Fitting a minibinder to a DUF1311 domain-containing protein from Duganella

The surface that the binder covers on this Duganella protein is mostly helical. Nonpolar side chains from several helical segments lie among charged ones, and a short loop runs along one edge. The binder is a chain of 67 residues that forms three helices.

Target sequence: MLAGLCAMQLGLAVAAESPALTDADRSAVKLGIRRDFLTAVSGACGRKFPEHASTYDSAVQAWRKTNEVRLKQADVLMVSRTSSDDARVMGPLLEEEKRTLQDWQTNKLGISQQKAPSMADCDKLYASLATLP

Starting binder sequence: MVEELEREFEEVERELEEAMRKRGRELGFREFIVSLADFFADSGLSPEDVIIQLIEFMKRLKKAVEA

The predicted pose of the binder on its target:
């Protein structure tokens, strides 16, 4: 009986935390992570191969424009969901999106992620954004 | 080069923490930032490129918090 009351008190303390993410919220967070990946690789590719930098950037910007409503939702979530409990929820979403992007690069594009991308890798990746799952 | 980027990272991190604090929010996702860094490294990015992108991530977040 007393142990049950202690569990209920701890449950009430947990209930004061941020609301659970909906399926739509989780999807938006993963899309924001995808933006971070595409932006990171575009920057890295553009610094290494400057003559192609505008091509990589243009591809990213077009992709961001197509997804802008959902990306704004992702930004709102990142600003509003900054607690340690939110971070525990966000970590698995990062791992899920990482795996999706790794599989896409390996299985669809034939790109190895164990090395810095070559110019051919960079070019193929940014020509292939329509094939993202 | 890396040392300058590391100094900028630390400065931006402090600015983000202060921006969050002014809004009464905690910066509880430091582990997420570490995981994001690992993701960029696992994508083949150099240490310099990883730091550059983390700085850009934090600047974007700071701008959104201050809006």
């Amino acid at each position: 009986m007393l142990a049950g009351l202690c569990a209920m008190q701890l449950g009430l303390a947990v209930a004061a935390e941020s609301p659970a993410l909906t399926d739509a919220d989780r999807s938006a967070v993963k899309l924001g992570i995808r933006r971070d990946f595409l932006t990171a690789v575009s920057g890295a590719c553009g610094r290494k191969f400057p003559e192609h930098a505008s091509t990589y950037d243009s591809a990213v910007q077009a992709w961001r424009k197509t997804n802008e409503v959902r990306l704004k939702q992702a930004d709102v979530l990142m600003v509003s969901r900054t607690s340690s409990d939110d971070a525990r929820v966000m970590g698995p979403l990062l791992e899920e999106e990482k795996r999706t992007l790794q599989d896409w690069q390996t299985n669809k594009l034939g790109i190895s992620q164990q090395k810095a991308p070559s110019m051919a890798d960079c070019d193929k990746l940014y020509a292939s954004l329509a094939t993202l799952p | 080069m890396v040392e300058e980027l590391e100094r900028e990272f630390e400065e931006v991190e402090r600015e983000l923490e202060e921006a969050m604090r002014k809004r009464g929010r905690e910066l509880g996702f430091r582990e997420f930032i570490v995981s994001l860094a690992d993701f960029f490294a696992d994508s083949g990015l150099s240490p310099e490129d990883v730091i550059i992108q983390l700085i850009e991530f934090m600047k974007r977040l700071k701008k959104a918090v201050e809006a």

Every structure and outcome described here is computed, and none comes from a binding measurement. Each step is compared with the running best, which at first is the starting binder.

Where V65L is made, near the end of the binder's third helix, predicted affinity climbs. Valine and leucine both pack against the target's V79, while the binder's F57 loses its contact with target M78. Leucine reaches farther and generally suits a helix better, which may explain the gain. V65L enters the running best.

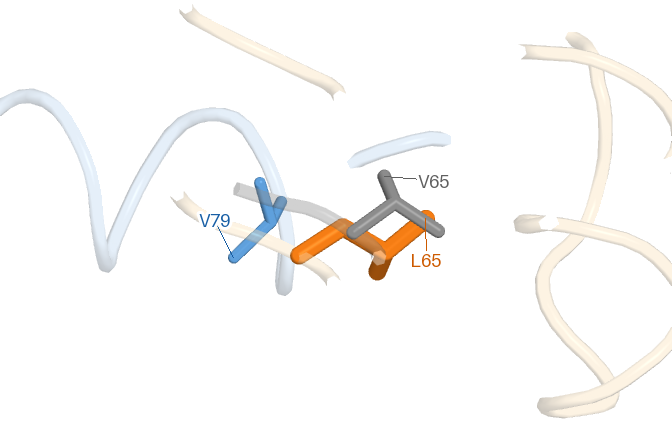
V65L beside target V79, with the old side chain in gray, the new one in orange and target residues in blue. The close-ups each come from a single predicted structure, whose polar contacts are dashed; the description keeps to bonds found in a majority of the models.

Should F29I and E31R be adopted, the target is expected to be held more tightly. In the loop before the binder's second helix, F29 only grazes target T82, whereas I29 packs against T82 and A87 and forms a backbone hydrogen bond with T82. On the helix itself, E31 has no steady partner, but R31 lies against target R88. Binder G28 gains a backbone bond to target S84, while binder E26 loses its contacts. The loop seems to settle better, though neither replacement can take sole credit. Both are carried forward.

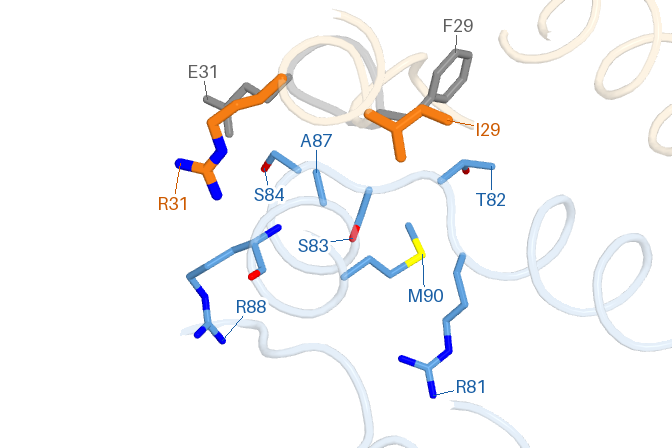
F29I and E31R with target residues including T82, S84, A87 and R88.

Introduce L45F with A64V and the prediction is a steep decline in binding. L45, in the loop after the binder's second helix, rests on target A40 and A44; phenylalanine keeps these and adds V41. In the third helix, V64 packs against target D75 and V79, which alanine hardly reaches. Both sites gain contact, but binder G28 and I29 lose some of their hold on the target, and the responsible replacement is uncertain. The pair is dropped.

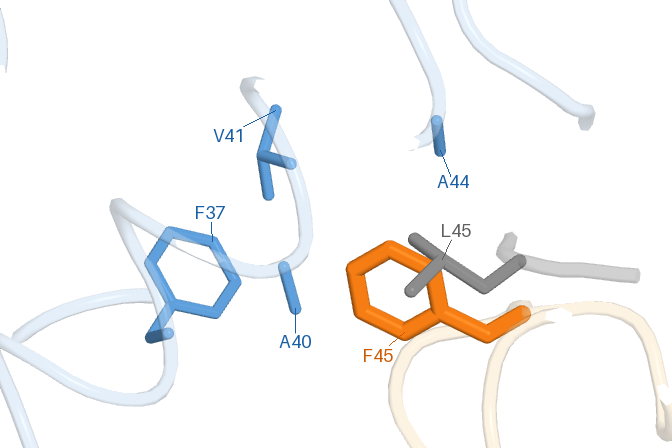
L45F with target F37, A40, V41 and A44.

Where R25L and L45F are made together, modelled affinity falls sharply. R25, in the binder's first loop, hydrogen-bonds to the backbone of target V79. A leucine side chain cannot do this and leans on T82 instead. F45 again adds V41, and G28 and I29 again lose contacts. The two setbacks share L45F, suggesting that a bulky ring fits poorly here, although it is never tested alone. Neither replacement is kept.

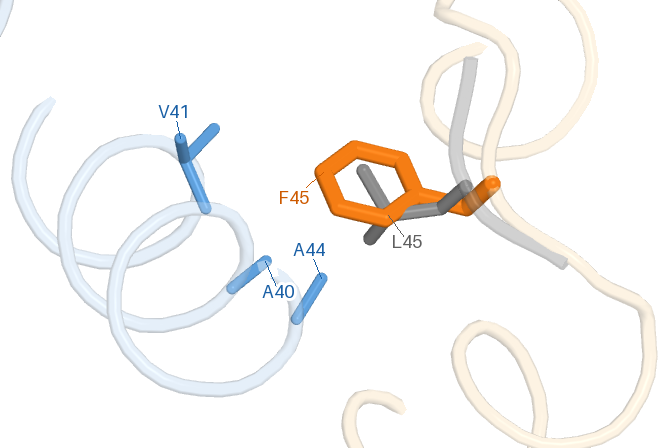
L45F with target A40, V41 and A44.

Should F32I and S43P be adopted, the target is predicted to be held far more weakly. F32, on the binder's second helix, spreads across target I33, M78, A87, M90 and L94; the smaller isoleucine retains only M78 and A87. At the end of that helix, P43 packs against target F37, which serine merely brushes. Proline lacks a backbone amide hydrogen and could distort the helix, but this step cannot separate that from the lost packing. The running best stands.

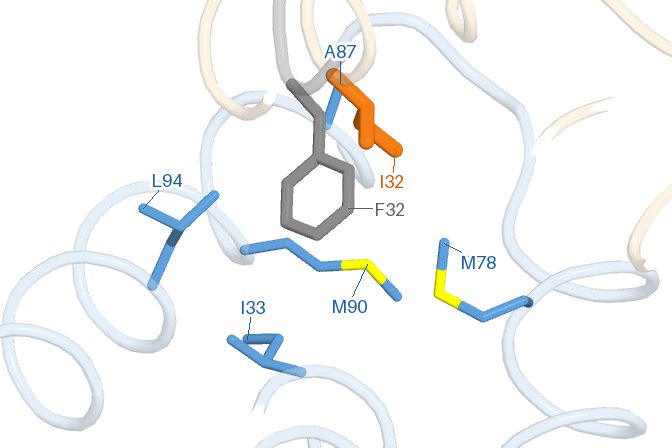
F32I with target I33, M78, A87, M90 and L94.

Introduce I52R in the binder's third helix and the computed result is no real shift in binding. Isoleucine lies against target R47, and arginine does too, while bringing like charges together. Elsewhere, binder R60 gains a salt bridge to target D75, and binder F40, D42 and L45 lose some packing. These changes may offset one another. I52 stays.

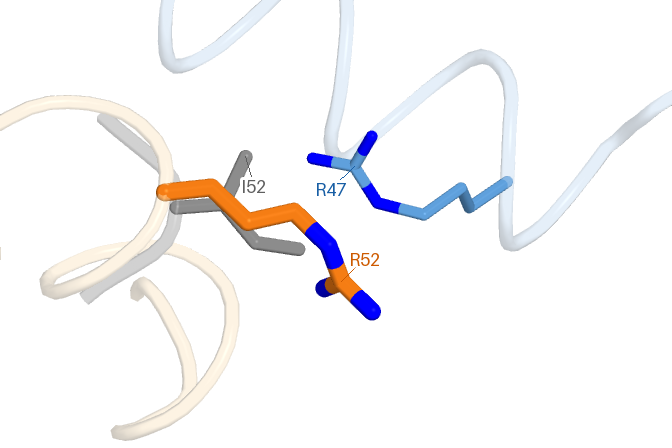
I52R beside target R47.

Where E11R and A64V are made, predicted affinity climbs. Position 11, on the binder's first helix, has no steady target contact with either side chain. V64 again packs against target D75 and V79, plausibly filling space that alanine leaves open. Binder R60 gains its salt bridge to D75, while binder L61 loses V79. The valine offers the more visible explanation, but an indirect effect of the charge reversal remains possible. Both join the running best, and the result casts further suspicion on L45F, the earlier companion of A64V.

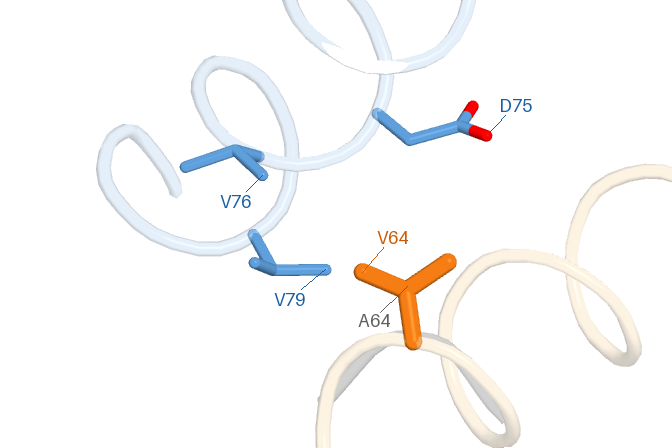
A64V with target D75, V76 and V79.

Should F32I be adopted alone, the target is expected to be held about equally tightly. Of the phenylalanine's partners, isoleucine keeps only target A87. The binder's first loop rearranges too, losing backbone bonds from G28 and I29 while R25 and E26 gain packing. The contacts do not explain why so much loss costs so little. The earlier decline now points toward S43P or the combination, although the running best has changed since then. F32 is retained.

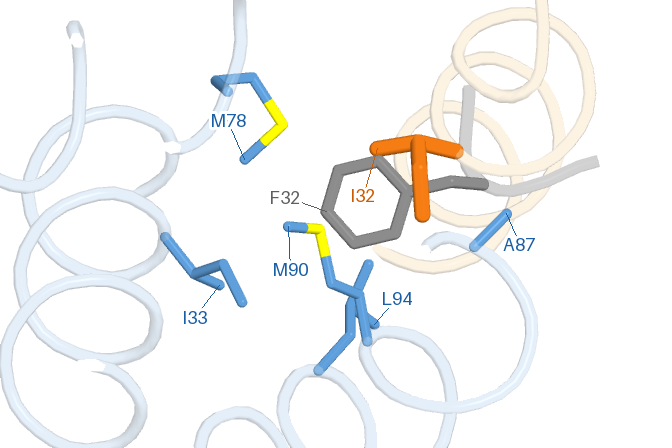
F32I alongside target I33, M78, A87, M90 and L94.

Introduce R25K and the model gives essentially no shift in binding. Lysine preserves the positive charge in the binder's loop but loses the hydrogen bond to the backbone of target V79, only skimming V79, S80 and T82. That bond therefore appears dispensable, at least when a long, charged side chain remains. The running best keeps R25.

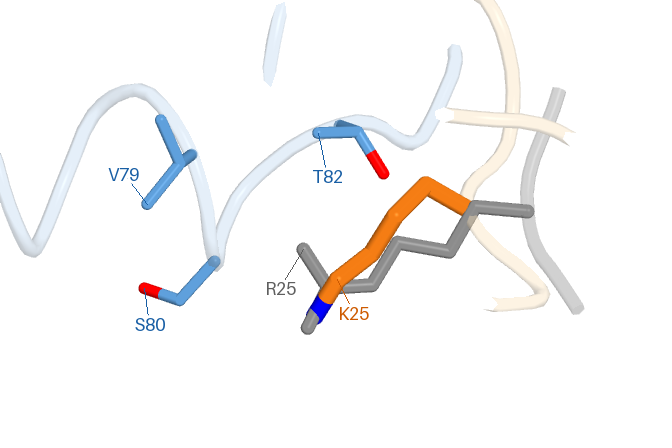
R25K with target V79, S80 and T82.

Where L36W is made in the binder's second helix, computed affinity drops steeply. Leucine packs against target L94. Tryptophan keeps that contact, reaches I33 and D36, and hydrogen-bonds to D36. Meanwhile, binder G28 and I29 lose backbone bonds to target S84 and T82. The large ring probably pushes the binder out of position, at a cost its new contacts cannot repay. It is not kept.

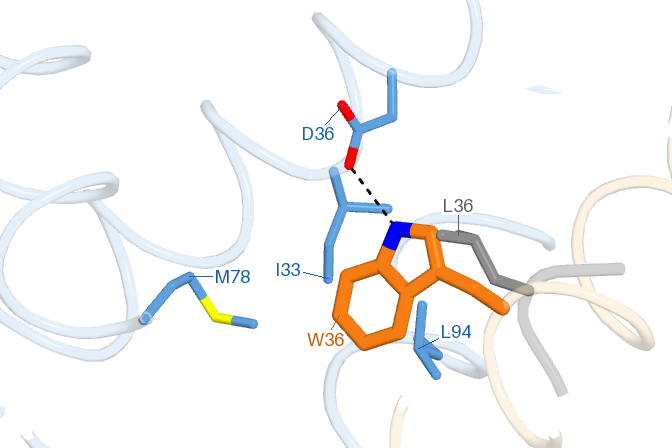
L36W with target I33, D36, M78 and L94.

Should E26L and Q53A be adopted, the target is predicted to be held more weakly. In the binder's first loop, L26 packs against target S83 and bonds through its backbone to T82, which E26 scarcely meets, but the backbone bonds of G28 and I29 are lost. In the third helix, Q53 packs against target T39 and A40 and hydrogen-bonds to the backbone of A40; alanine keeps only the A40 packing. Either change could account for the decline, and both are set aside.

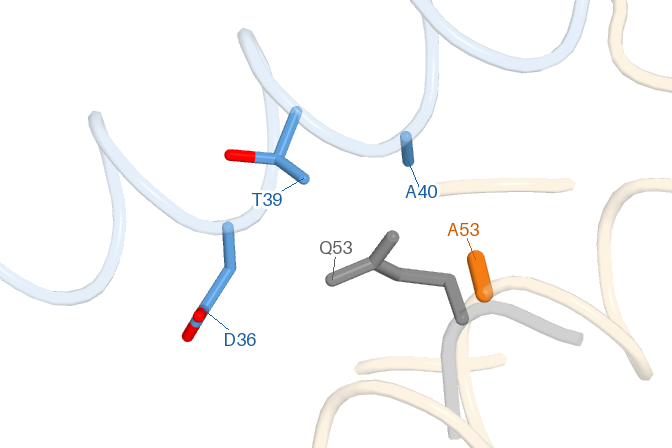
Q53A with target D36, T39 and A40.

Introduce S35D and what is expected is no clear shift in binding. Serine, on the binder's second helix, sits just within reach of target L94, and aspartate makes similarly faint contact with G91 and L94. The position seems peripheral enough to accept a charge without benefit or penalty. S35 remains.

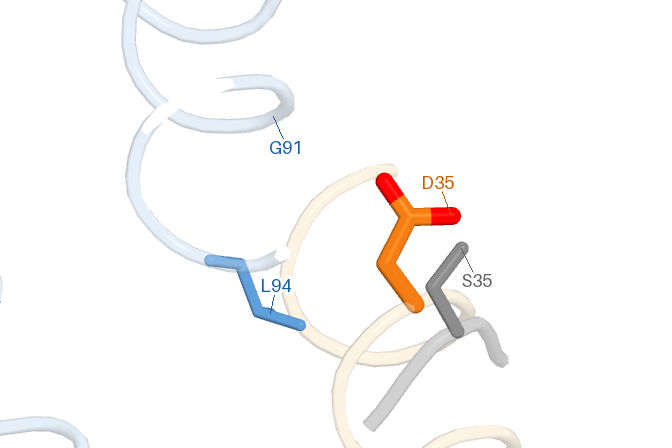
S35D near target G91 and L94.

Where R25H and D42V are made, predicted affinity slips. Histidine trades the bond to target V79 for packing and a hydrogen bond with T82, while binder G28 and I29 lose their backbone bonds. D42, on the binder's second helix, packs against target K98 and forms a salt bridge with it; valine supplies no charge and hardly reaches the lysine. The missing bridge is a plausible cause, but so is the disturbed loop. Neither replacement goes forward.

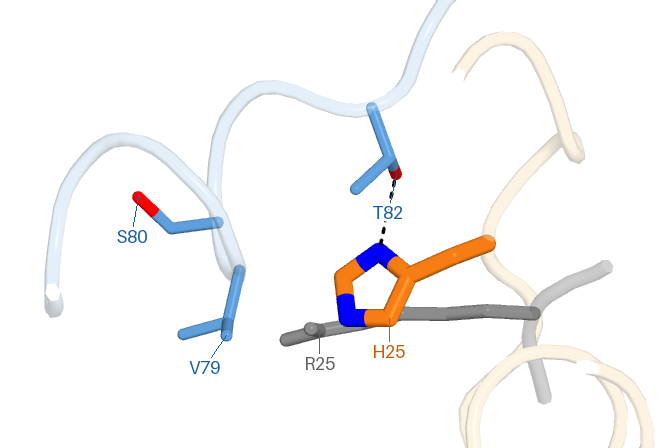
R25H with target V79, S80 and T82.

Should L45K be adopted, the modelled hold on the target becomes much weaker. Lysine leaves target A40 and A44 and packs against V41 instead, while binder I29 and F32 both lose target A87. The small nonpolar alanines offer little to a charged group. Taken with the phenylalanine results, this suggests that the site favors both the size and the hydrophobic character of leucine, which stays.

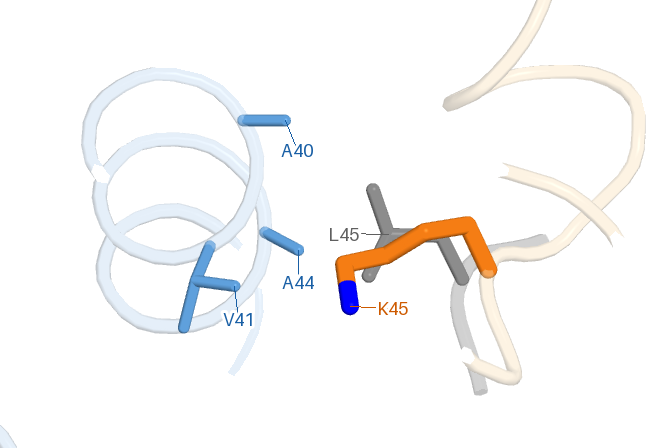
L45K with target A40, V41 and A44.

Introduce S35Q and binding is predicted to stay much as it is. The longer side chain brushes target G91, L94 and E95 without settling on any of them, and binder F57 loses target M78. Like aspartate, glutamine apparently finds little to engage at this edge of the interface. The running best is unchanged.

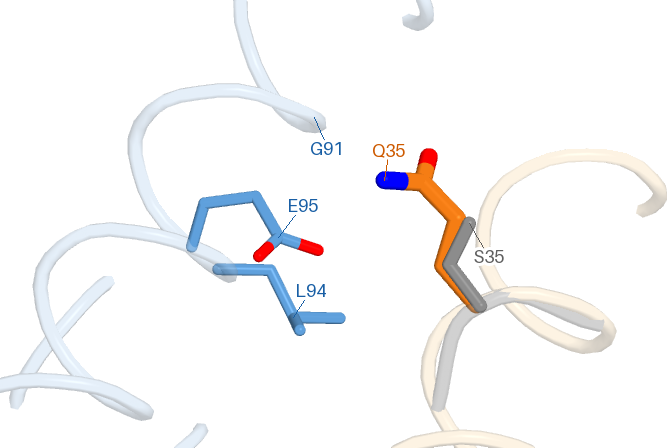
S35Q near target G91, L94 and E95.

Where L36Q and R60E are made, expected affinity slips. Polar glutamine gives up the leucine's packing against target L94. R60, on the binder's third helix, forms salt bridges with target D36 and D75 despite lying against the like-charged R35; glutamate has no steady contact and is probably repelled by the aspartates. Both replacements remove complementary chemistry, so their shares of the loss are unknown. They are discarded.

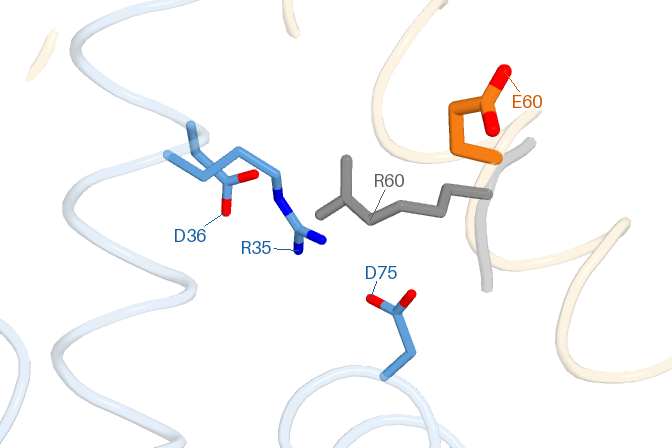
R60E with target R35, D36 and D75.

Should F57H and R60I be adopted, the target is predicted to be held far more weakly. In the binder's third helix, histidine exchanges the phenylalanine's packing against target M78 for a hydrogen bond to D36. I60 loses the salt bridges and only grazes D75. Both designs lacking R60 fare worse, consistent with a useful positive charge there, though each carries a second replacement. The pair is not kept.

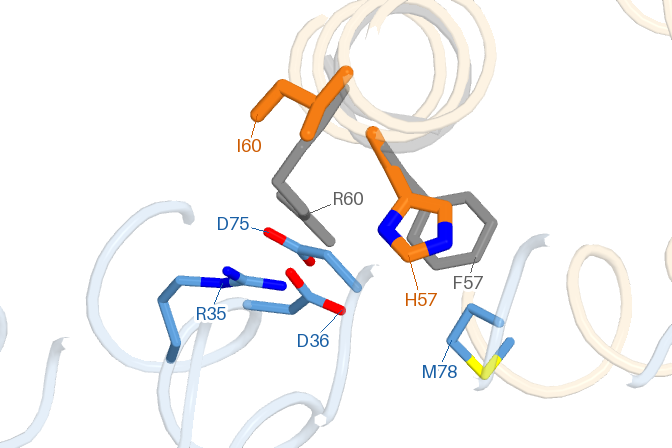
F57H and R60I with target R35, D36, D75 and M78.

The best design overall carries E11R, F29I, E31R, A64V and V65L. It is predicted to bind far better than the starting binder, and its interface is modelled with confidence.

Final binder sequence: MVEELEREFERVERELEEAMRKRGRELGIRRFIVSLADFFADSGLSPEDVIIQLIEFMKRLKKVLEA

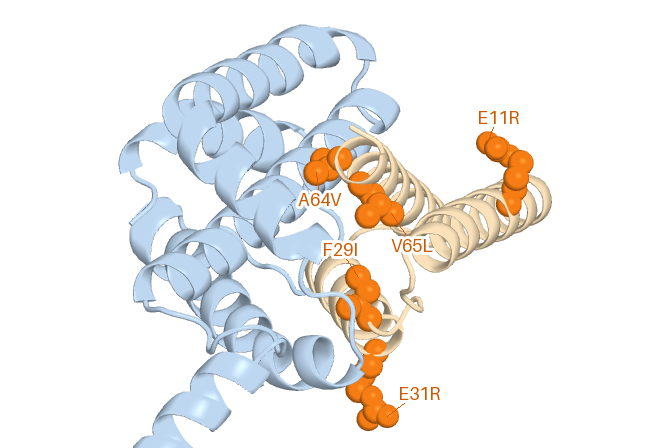
The whole final complex, with the target in pale blue, the binder in pale orange and side chains that differ from the start as orange spheres.

The predictions favor moderately sized nonpolar side chains on this target's hydrophobic patches: binder L45 on A40 and A44, L36 on L94, and V64 and L65 on V79. Binder F32 and F39 cover the nonpolar surface around target I33 and L94, although isoleucine is tolerated at 32 and position 39 is untested. The favored binder loop places G28 and I29 backbone to backbone with target T82 and S84.

With less certainty, since the evidence comes from paired replacements, the predictions favor a positive side chain at binder position 60 for target D36 and D75, a negative one at 42 for K98, glutamine at 53 for the backbone of A40, and phenylalanine at 57 for M78. Position 35 accepts the polar alternatives tried, as 25 accepts lysine and 52 arginine. The predictions count against tryptophan at 36 and lysine at 45, and probably against phenylalanine at 45 and proline at 43. Added contact appears to help only when the rest of the binder stays well seated.